Biochemist: This site mixes charged side chains with small alanines and an exposed tryptophan, mostly on helices. How does an antibody cover the greasy parts while satisfying the charges? The target is an XRE-family helix-turn-helix transcriptional regulator from Amycolatopsis.

Target sequence: MHEATPELGAALRAARKNAHWGVRELARRVGVHPAVISSWELGHRTPKPLDVAGILGALGVVGEQRQWILRMALTADLDRSLPGG

Starting Fv: VH: EVQLQESGPSLVKPSQTLSLTCSVTGDSITNFPWSWIRKFPGNKLEYMGYISASGSTIYHPSLKSRISITRDTSKNQYYLQLNSVTTEDTATYYCARPPYDYWGQGTSVTVSS VL: DIVLTQSPATLSVTPGDSVSLSCRASQSVKNILHWYQQKSHESPRLLIKYDGTLESGIPSRFSGSGSGTDFTLSINSVETEDFGMYFCQQSRPRLATFGGGTKLEIK

Structural biologist: Every structure and change in binding here is a prediction, not a measurement. Numbering runs sequentially along each chain, with no antibody scheme. Binder residues carry VH or VL; the others are the target's.

Biochemist: VH P33 in CDR-H1 rests against W68, and VH Y50 in CDR-H2 grazes E7. Can I order VH P33A/Y50S without losing binding?

Structural biologist: No, predicted binding drops sharply, and no reliable pose emerges. Both swaps remove rings, perhaps leaving gaps, but their effects can't be separated.

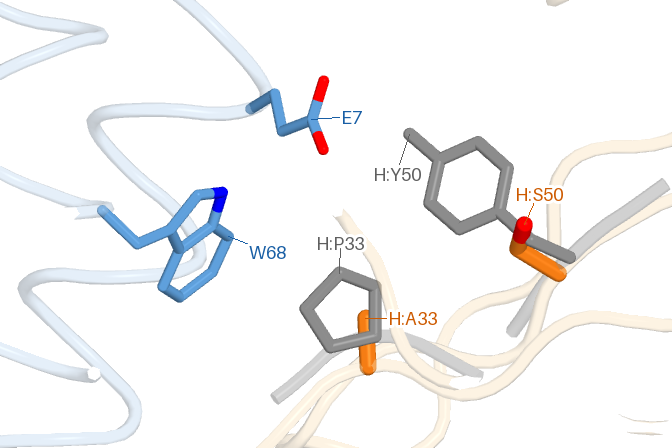
VH P33A/Y50S overlaid on the earlier pose near E7 and W68, with old side chains gray, new ones orange and target residues blue. The close-ups each come from a single predicted structure, whose polar contacts are dashed; the discussion ignores those that don't recur across predictions.

Biochemist: VH R97 in CDR-H3 forms a salt bridge with E64, and VL Y50 in CDR-L2 lies against R71. Does VH R97P/VL Y50S bind more tightly?

Structural biologist: No, far less tightly in the prediction, with no dependable pose. Losing either the positive charge or the aromatic face could explain it.

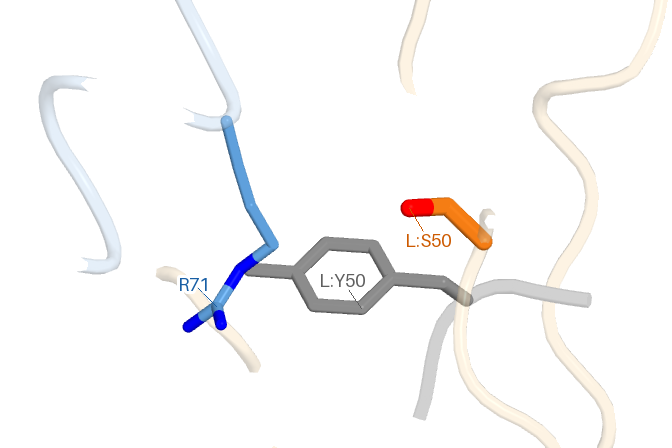
VL Y50S beside R71.

Biochemist: VH N31 hydrogen-bonds to N18 and Q65, and VH Y102 to E64. What's the verdict on VH N31H/Y102Q?

Structural biologist: Indifferent: no real predicted change, so we keep the start. VH H31 still touches Q65, but both positions lose their hydrogen bonds, and VH T30 loses its backbone bond to N18. VH S54 gains contact with A10. Those bonds may add little, since water competes for them.

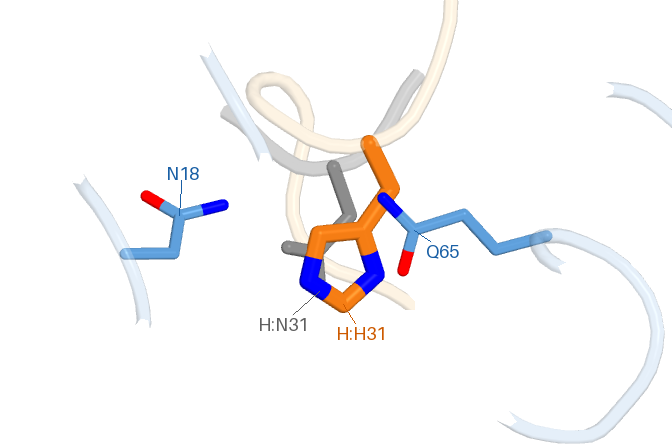
VH N31H with N18 and Q65.

Biochemist: Back at the residues facing E64 and R71, does VH R97Q/VL Y50F strengthen or weaken binding?

Structural biologist: It's predicted to weaken it greatly, leaving no credible pose. Glutamine lacks the charge and phenylalanine the hydroxyl; either might matter.

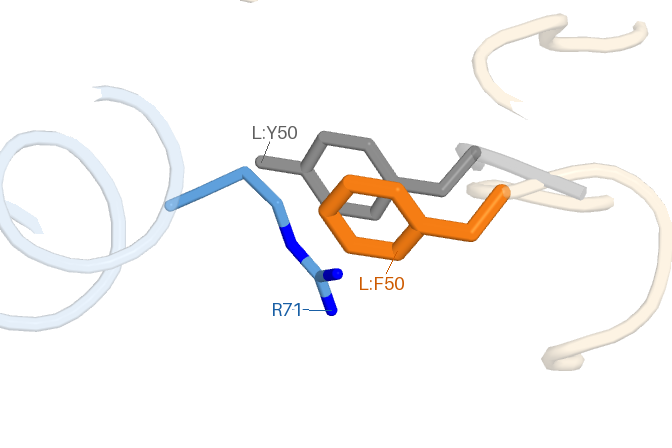
VL Y50F overlaid on the earlier pose beside R71.

Biochemist: VL I32 in CDR-L1 sits against T75, while VH Y50 skims E7. Is VH Y50L/VL I32F safe to order?

Structural biologist: No, binding likely falls steeply, and the pose is uncertain. Phenylalanine may crowd T75, or leucine may poorly replace the tyrosine.

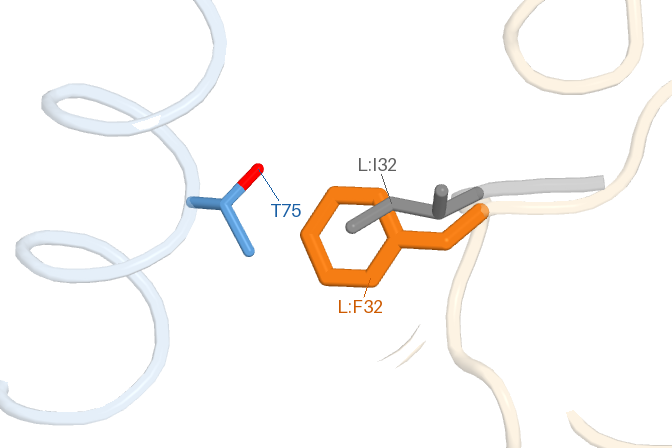
VL I32F overlaid on the earlier pose beside T75.

Biochemist: VH F32 nestles among E64, Q65 and W68, and VL Y50 meets R71. Does VH F32H/VL Y50F bind more tightly?

Structural biologist: No, much less tightly by prediction, without a trustworthy pose. Polar histidine may suit that spot badly, though VL Y50F also appears in an earlier steep drop.

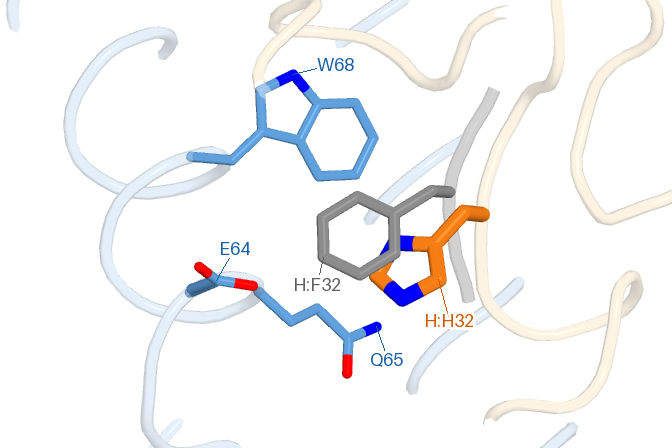
VH F32H overlaid on the earlier pose among E64, Q65 and W68.

Biochemist: What's the verdict on VH P33W/R97H, replacing the proline on W68 and the arginine on E64?

Structural biologist: Unfavorable: far weaker predicted binding and no settled pose. Tryptophan may be too bulky, and histidine is shorter than arginine and mostly neutral.

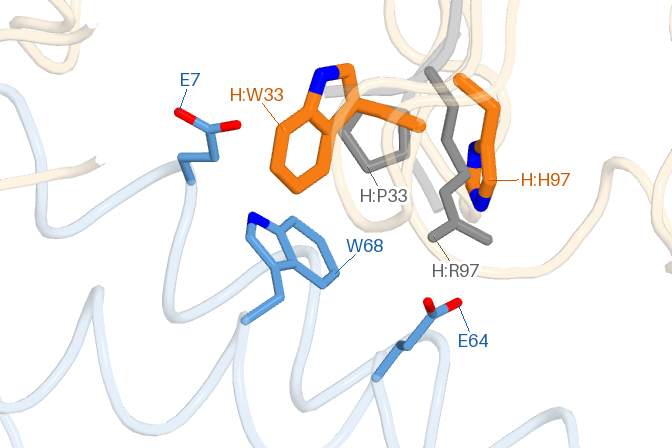
VH P33W/R97H overlaid on the earlier pose near E7, E64 and W68.

Biochemist: VH S52 in CDR-H2 brushes A10, and VL I32 contacts T75. Does VH S52N/VL I32Q strengthen or weaken binding?

Structural biologist: It's predicted to strengthen it, making this the best design so far. VH N52 lightly touches E7 and A10, VL Q32 only grazes T75, and VH Y50 now leans on E7 and hydrogen-bonds to it. Better engagement of that glutamate may be the reason, though neither swap is isolated.

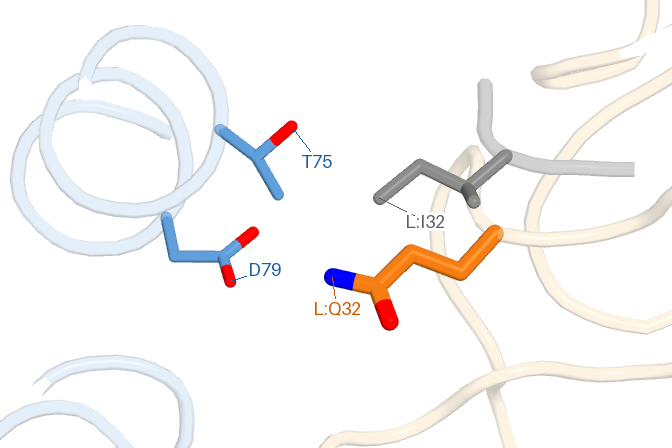
VL I32Q near T75 and D79.

Biochemist: Building on that, can I safely order VH Y102A/VL Y50L, replacing the tyrosines on E64 and R71?

Structural biologist: No, binding likely drops. VH A102 loses E64, and VL L50 contacts T75 instead of R71. VL K49 ends up near R71, a possible repulsion, and VL K30 loses its salt bridge to D79. Since an earlier candidate tolerates losing VH Y102, I suspect the VL swap more.

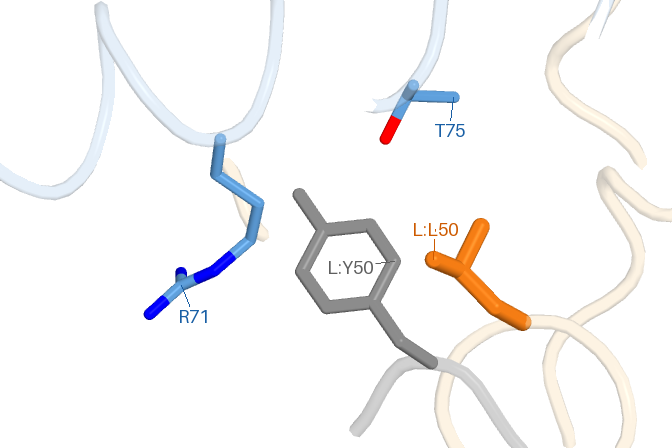
VL Y50L with R71 and T75.

Biochemist: VH F32 touches E64, Q65 and W68, and VH Y102 bonds to E64. Does VH F32N/Y102T bind more tightly than the best design so far?

Structural biologist: No, far less tightly as modelled, with no convincing pose. Both polar replacements for VH F32 accompany large losses, suggesting that this spot wants a hydrophobic ring.

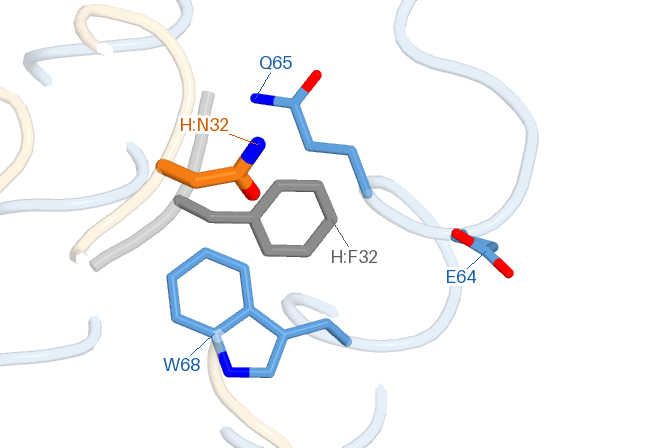
VH F32N overlaid on the earlier pose among E64, Q65 and W68.

Biochemist: VH A53 just reaches A14, and VH R97 pairs with E64. What's the verdict on VH A53S/R97G?

Structural biologist: Unfavorable: weaker predicted binding. The pose shifts, VH S53 brushes E7, A10, A11, A14 and W68, and VL P93 leaves A4. Glycine cannot reach E64. Every candidate lacking VH R97 fares worse, which implicates the salt bridge, although each carries another swap.

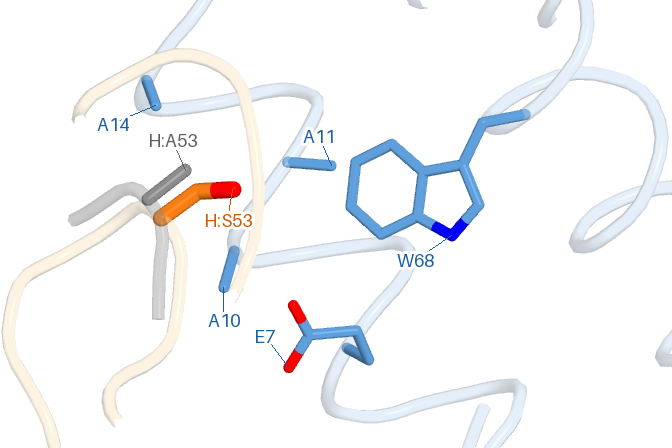
VH A53S with E7, A10, A11, A14 and W68.

Biochemist: VL K30 pairs with D79 and touches G85, while VL P93 in CDR-L3 covers E3 and A4. Does VL K30R/P93Q strengthen or weaken binding?

Structural biologist: It's predicted to strengthen it, and both swaps carry forward. VL R30 keeps those contacts, adds L78 and L82, and hydrogen-bonds to the L82 backbone. VL Q93 only skims E3. Arginine's broad guanidinium group plausibly helps, but the pair shares the credit.

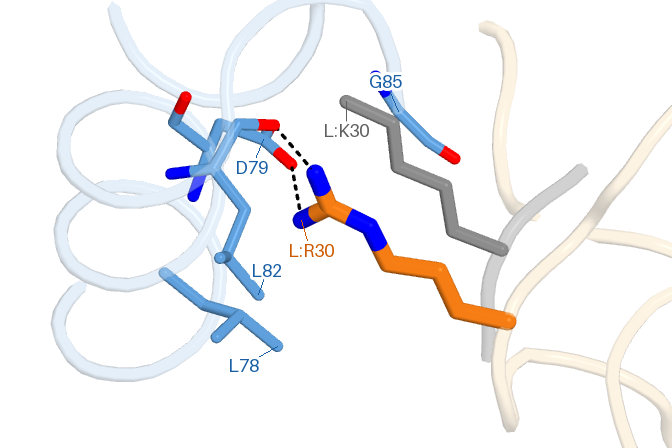
VL K30R with L78, D79, L82 and G85.

Biochemist: Neither VH T57 nor VL T53 steadily touches the target. Can I order VH T57A/VL T53E without losing binding?

Structural biologist: Yes, binding should hold steady, though we keep neither swap. VH A57 makes no lasting contact, VL E53 forms a salt bridge with R71, and VL R94 loses its packing against E3. The gain and loss might cancel.

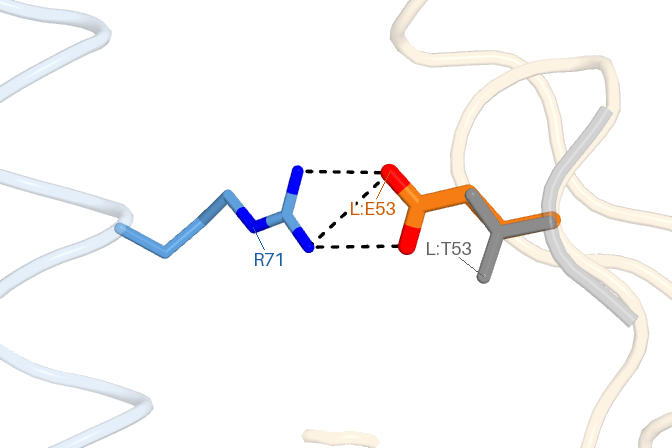
VL T53E beside R71.

Biochemist: VL N31 has no steady contact either. Does VL N31T/T53E bind more tightly?

Structural biologist: No, about as tightly in the prediction, so the best design so far stands. VL T31 stays clear, and the bridge to R71 reappears. With both partners it brings no net gain, perhaps because shedding water costs what the pairing returns.

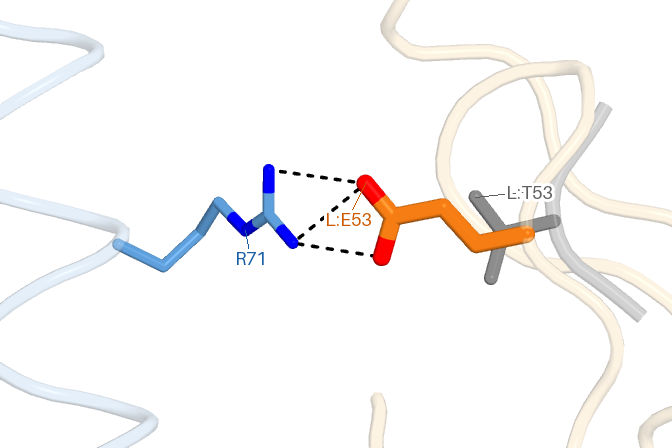
VL T53E and the target's R71.

Biochemist: VH S54 touches A10 and hydrogen-bonds to its backbone; VL A96 has no stable contact. What's the verdict on VH S54A/VL A96G?

Structural biologist: Indifferent: no real computed change, and neither is kept. VH A54 still touches A10, and VL G96 stays out of contact. The serine's hydrogen bond seems dispensable.

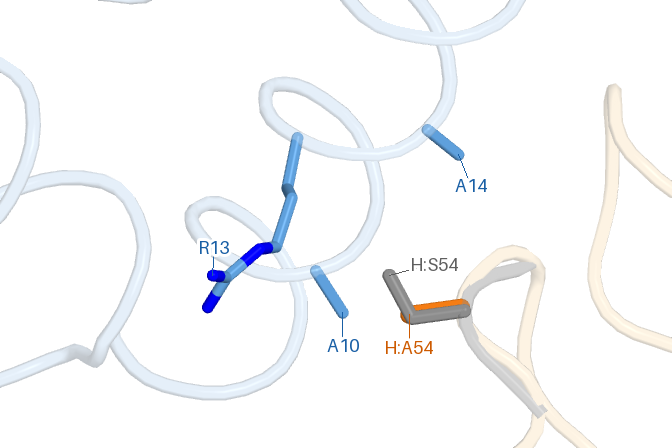
VH S54A near A10, R13 and A14.

Biochemist: Take that same serine on A10, plus VH S56, which lacks steady contact. Does VH S54M/S56G strengthen or weaken binding?

Structural biologist: It's predicted to strengthen it, giving a new best design so far. VH M54 stretches across A10, R13, A14 and K17. Methionine probably covers nonpolar surface beyond alanine's reach, including the hydrocarbon stems of the basic residues. VH G56 makes no steady contact but could help the loop bend.

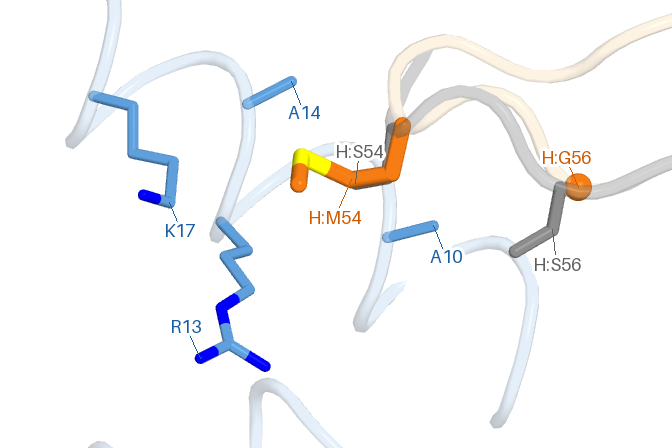
VH S54M/S56G with A10, R13, A14 and K17.

Biochemist: VH P33 rests on W68, and VL Q93 grazes E3. Can I order VH P33K/VL Q93H without worry?

Structural biologist: No, expected binding plunges, with no reliable pose. Alanine, tryptophan and lysine replacing VH P33 all accompany large losses, so proline's compact, rigid ring may matter, though it is never swapped alone.

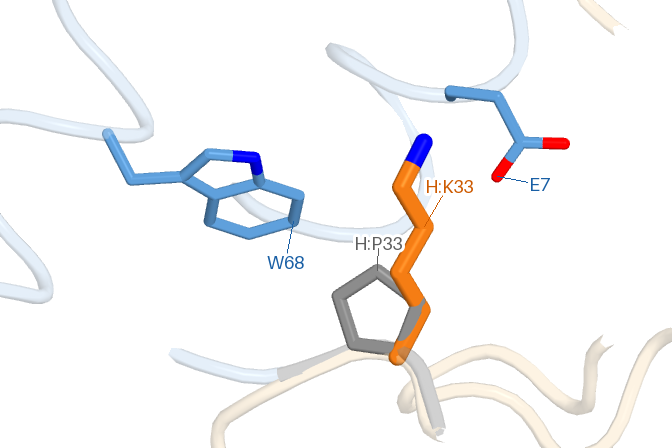
VH P33K overlaid on the earlier pose near E7 and W68.

Biochemist: Which design comes out best overall?

Structural biologist: The one with VH S52N/S54M/S56G and VL K30R/I32Q/P93Q. Its modelled interface is confident, and its predicted binding is far better than the start's.

Final Fv: VH: EVQLQESGPSLVKPSQTLSLTCSVTGDSITNFPWSWIRKFPGNKLEYMGYINAMGGTIYHPSLKSRISITRDTSKNQYYLQLNSVTTEDTATYYCARPPYDYWGQGTSVTVSS VL: DIVLTQSPATLSVTPGDSVSLSCRASQSVRNQLHWYQQKSHESPRLLIKYDGTLESGIPSRFSGSGSGTDFTLSINSVETEDFGMYFCQQSRQRLATFGGGTKLEIK

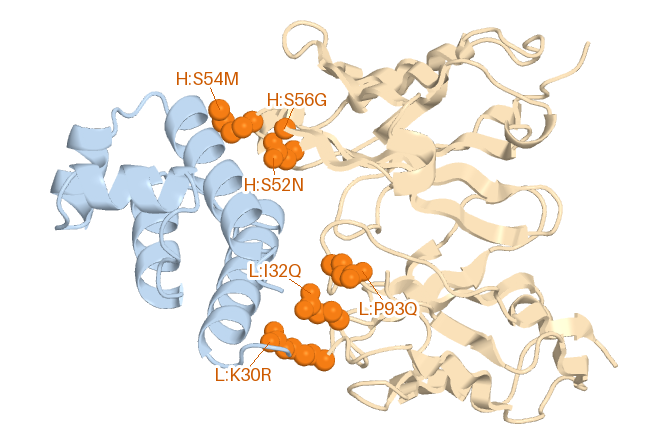
The whole final complex, with the target pale blue, the binder pale orange and side chains that differ from the start as orange spheres.

Biochemist: So what does this target want?

Structural biologist: The predictions favor nonpolar rings around W68, from VH F32, P33 and P99, and a tyrosine against R71, from VL Y50. They favor arginines facing the acids: VH R97 at E64, VL R30 and R92 at D79, and VL R94 at E7. E7 also takes hydrogen bonds from VH Y50 and N52, while the neighboring alanine patch suits a long hydrophobic side chain like VH M54.

Because the swaps come in pairs, individual assignments remain inferences. Still, the predictions argue against making VH F32 polar, replacing VH P33 or either Y50, or removing VH R97's charge. An extra salt bridge to R71 brings no predicted gain.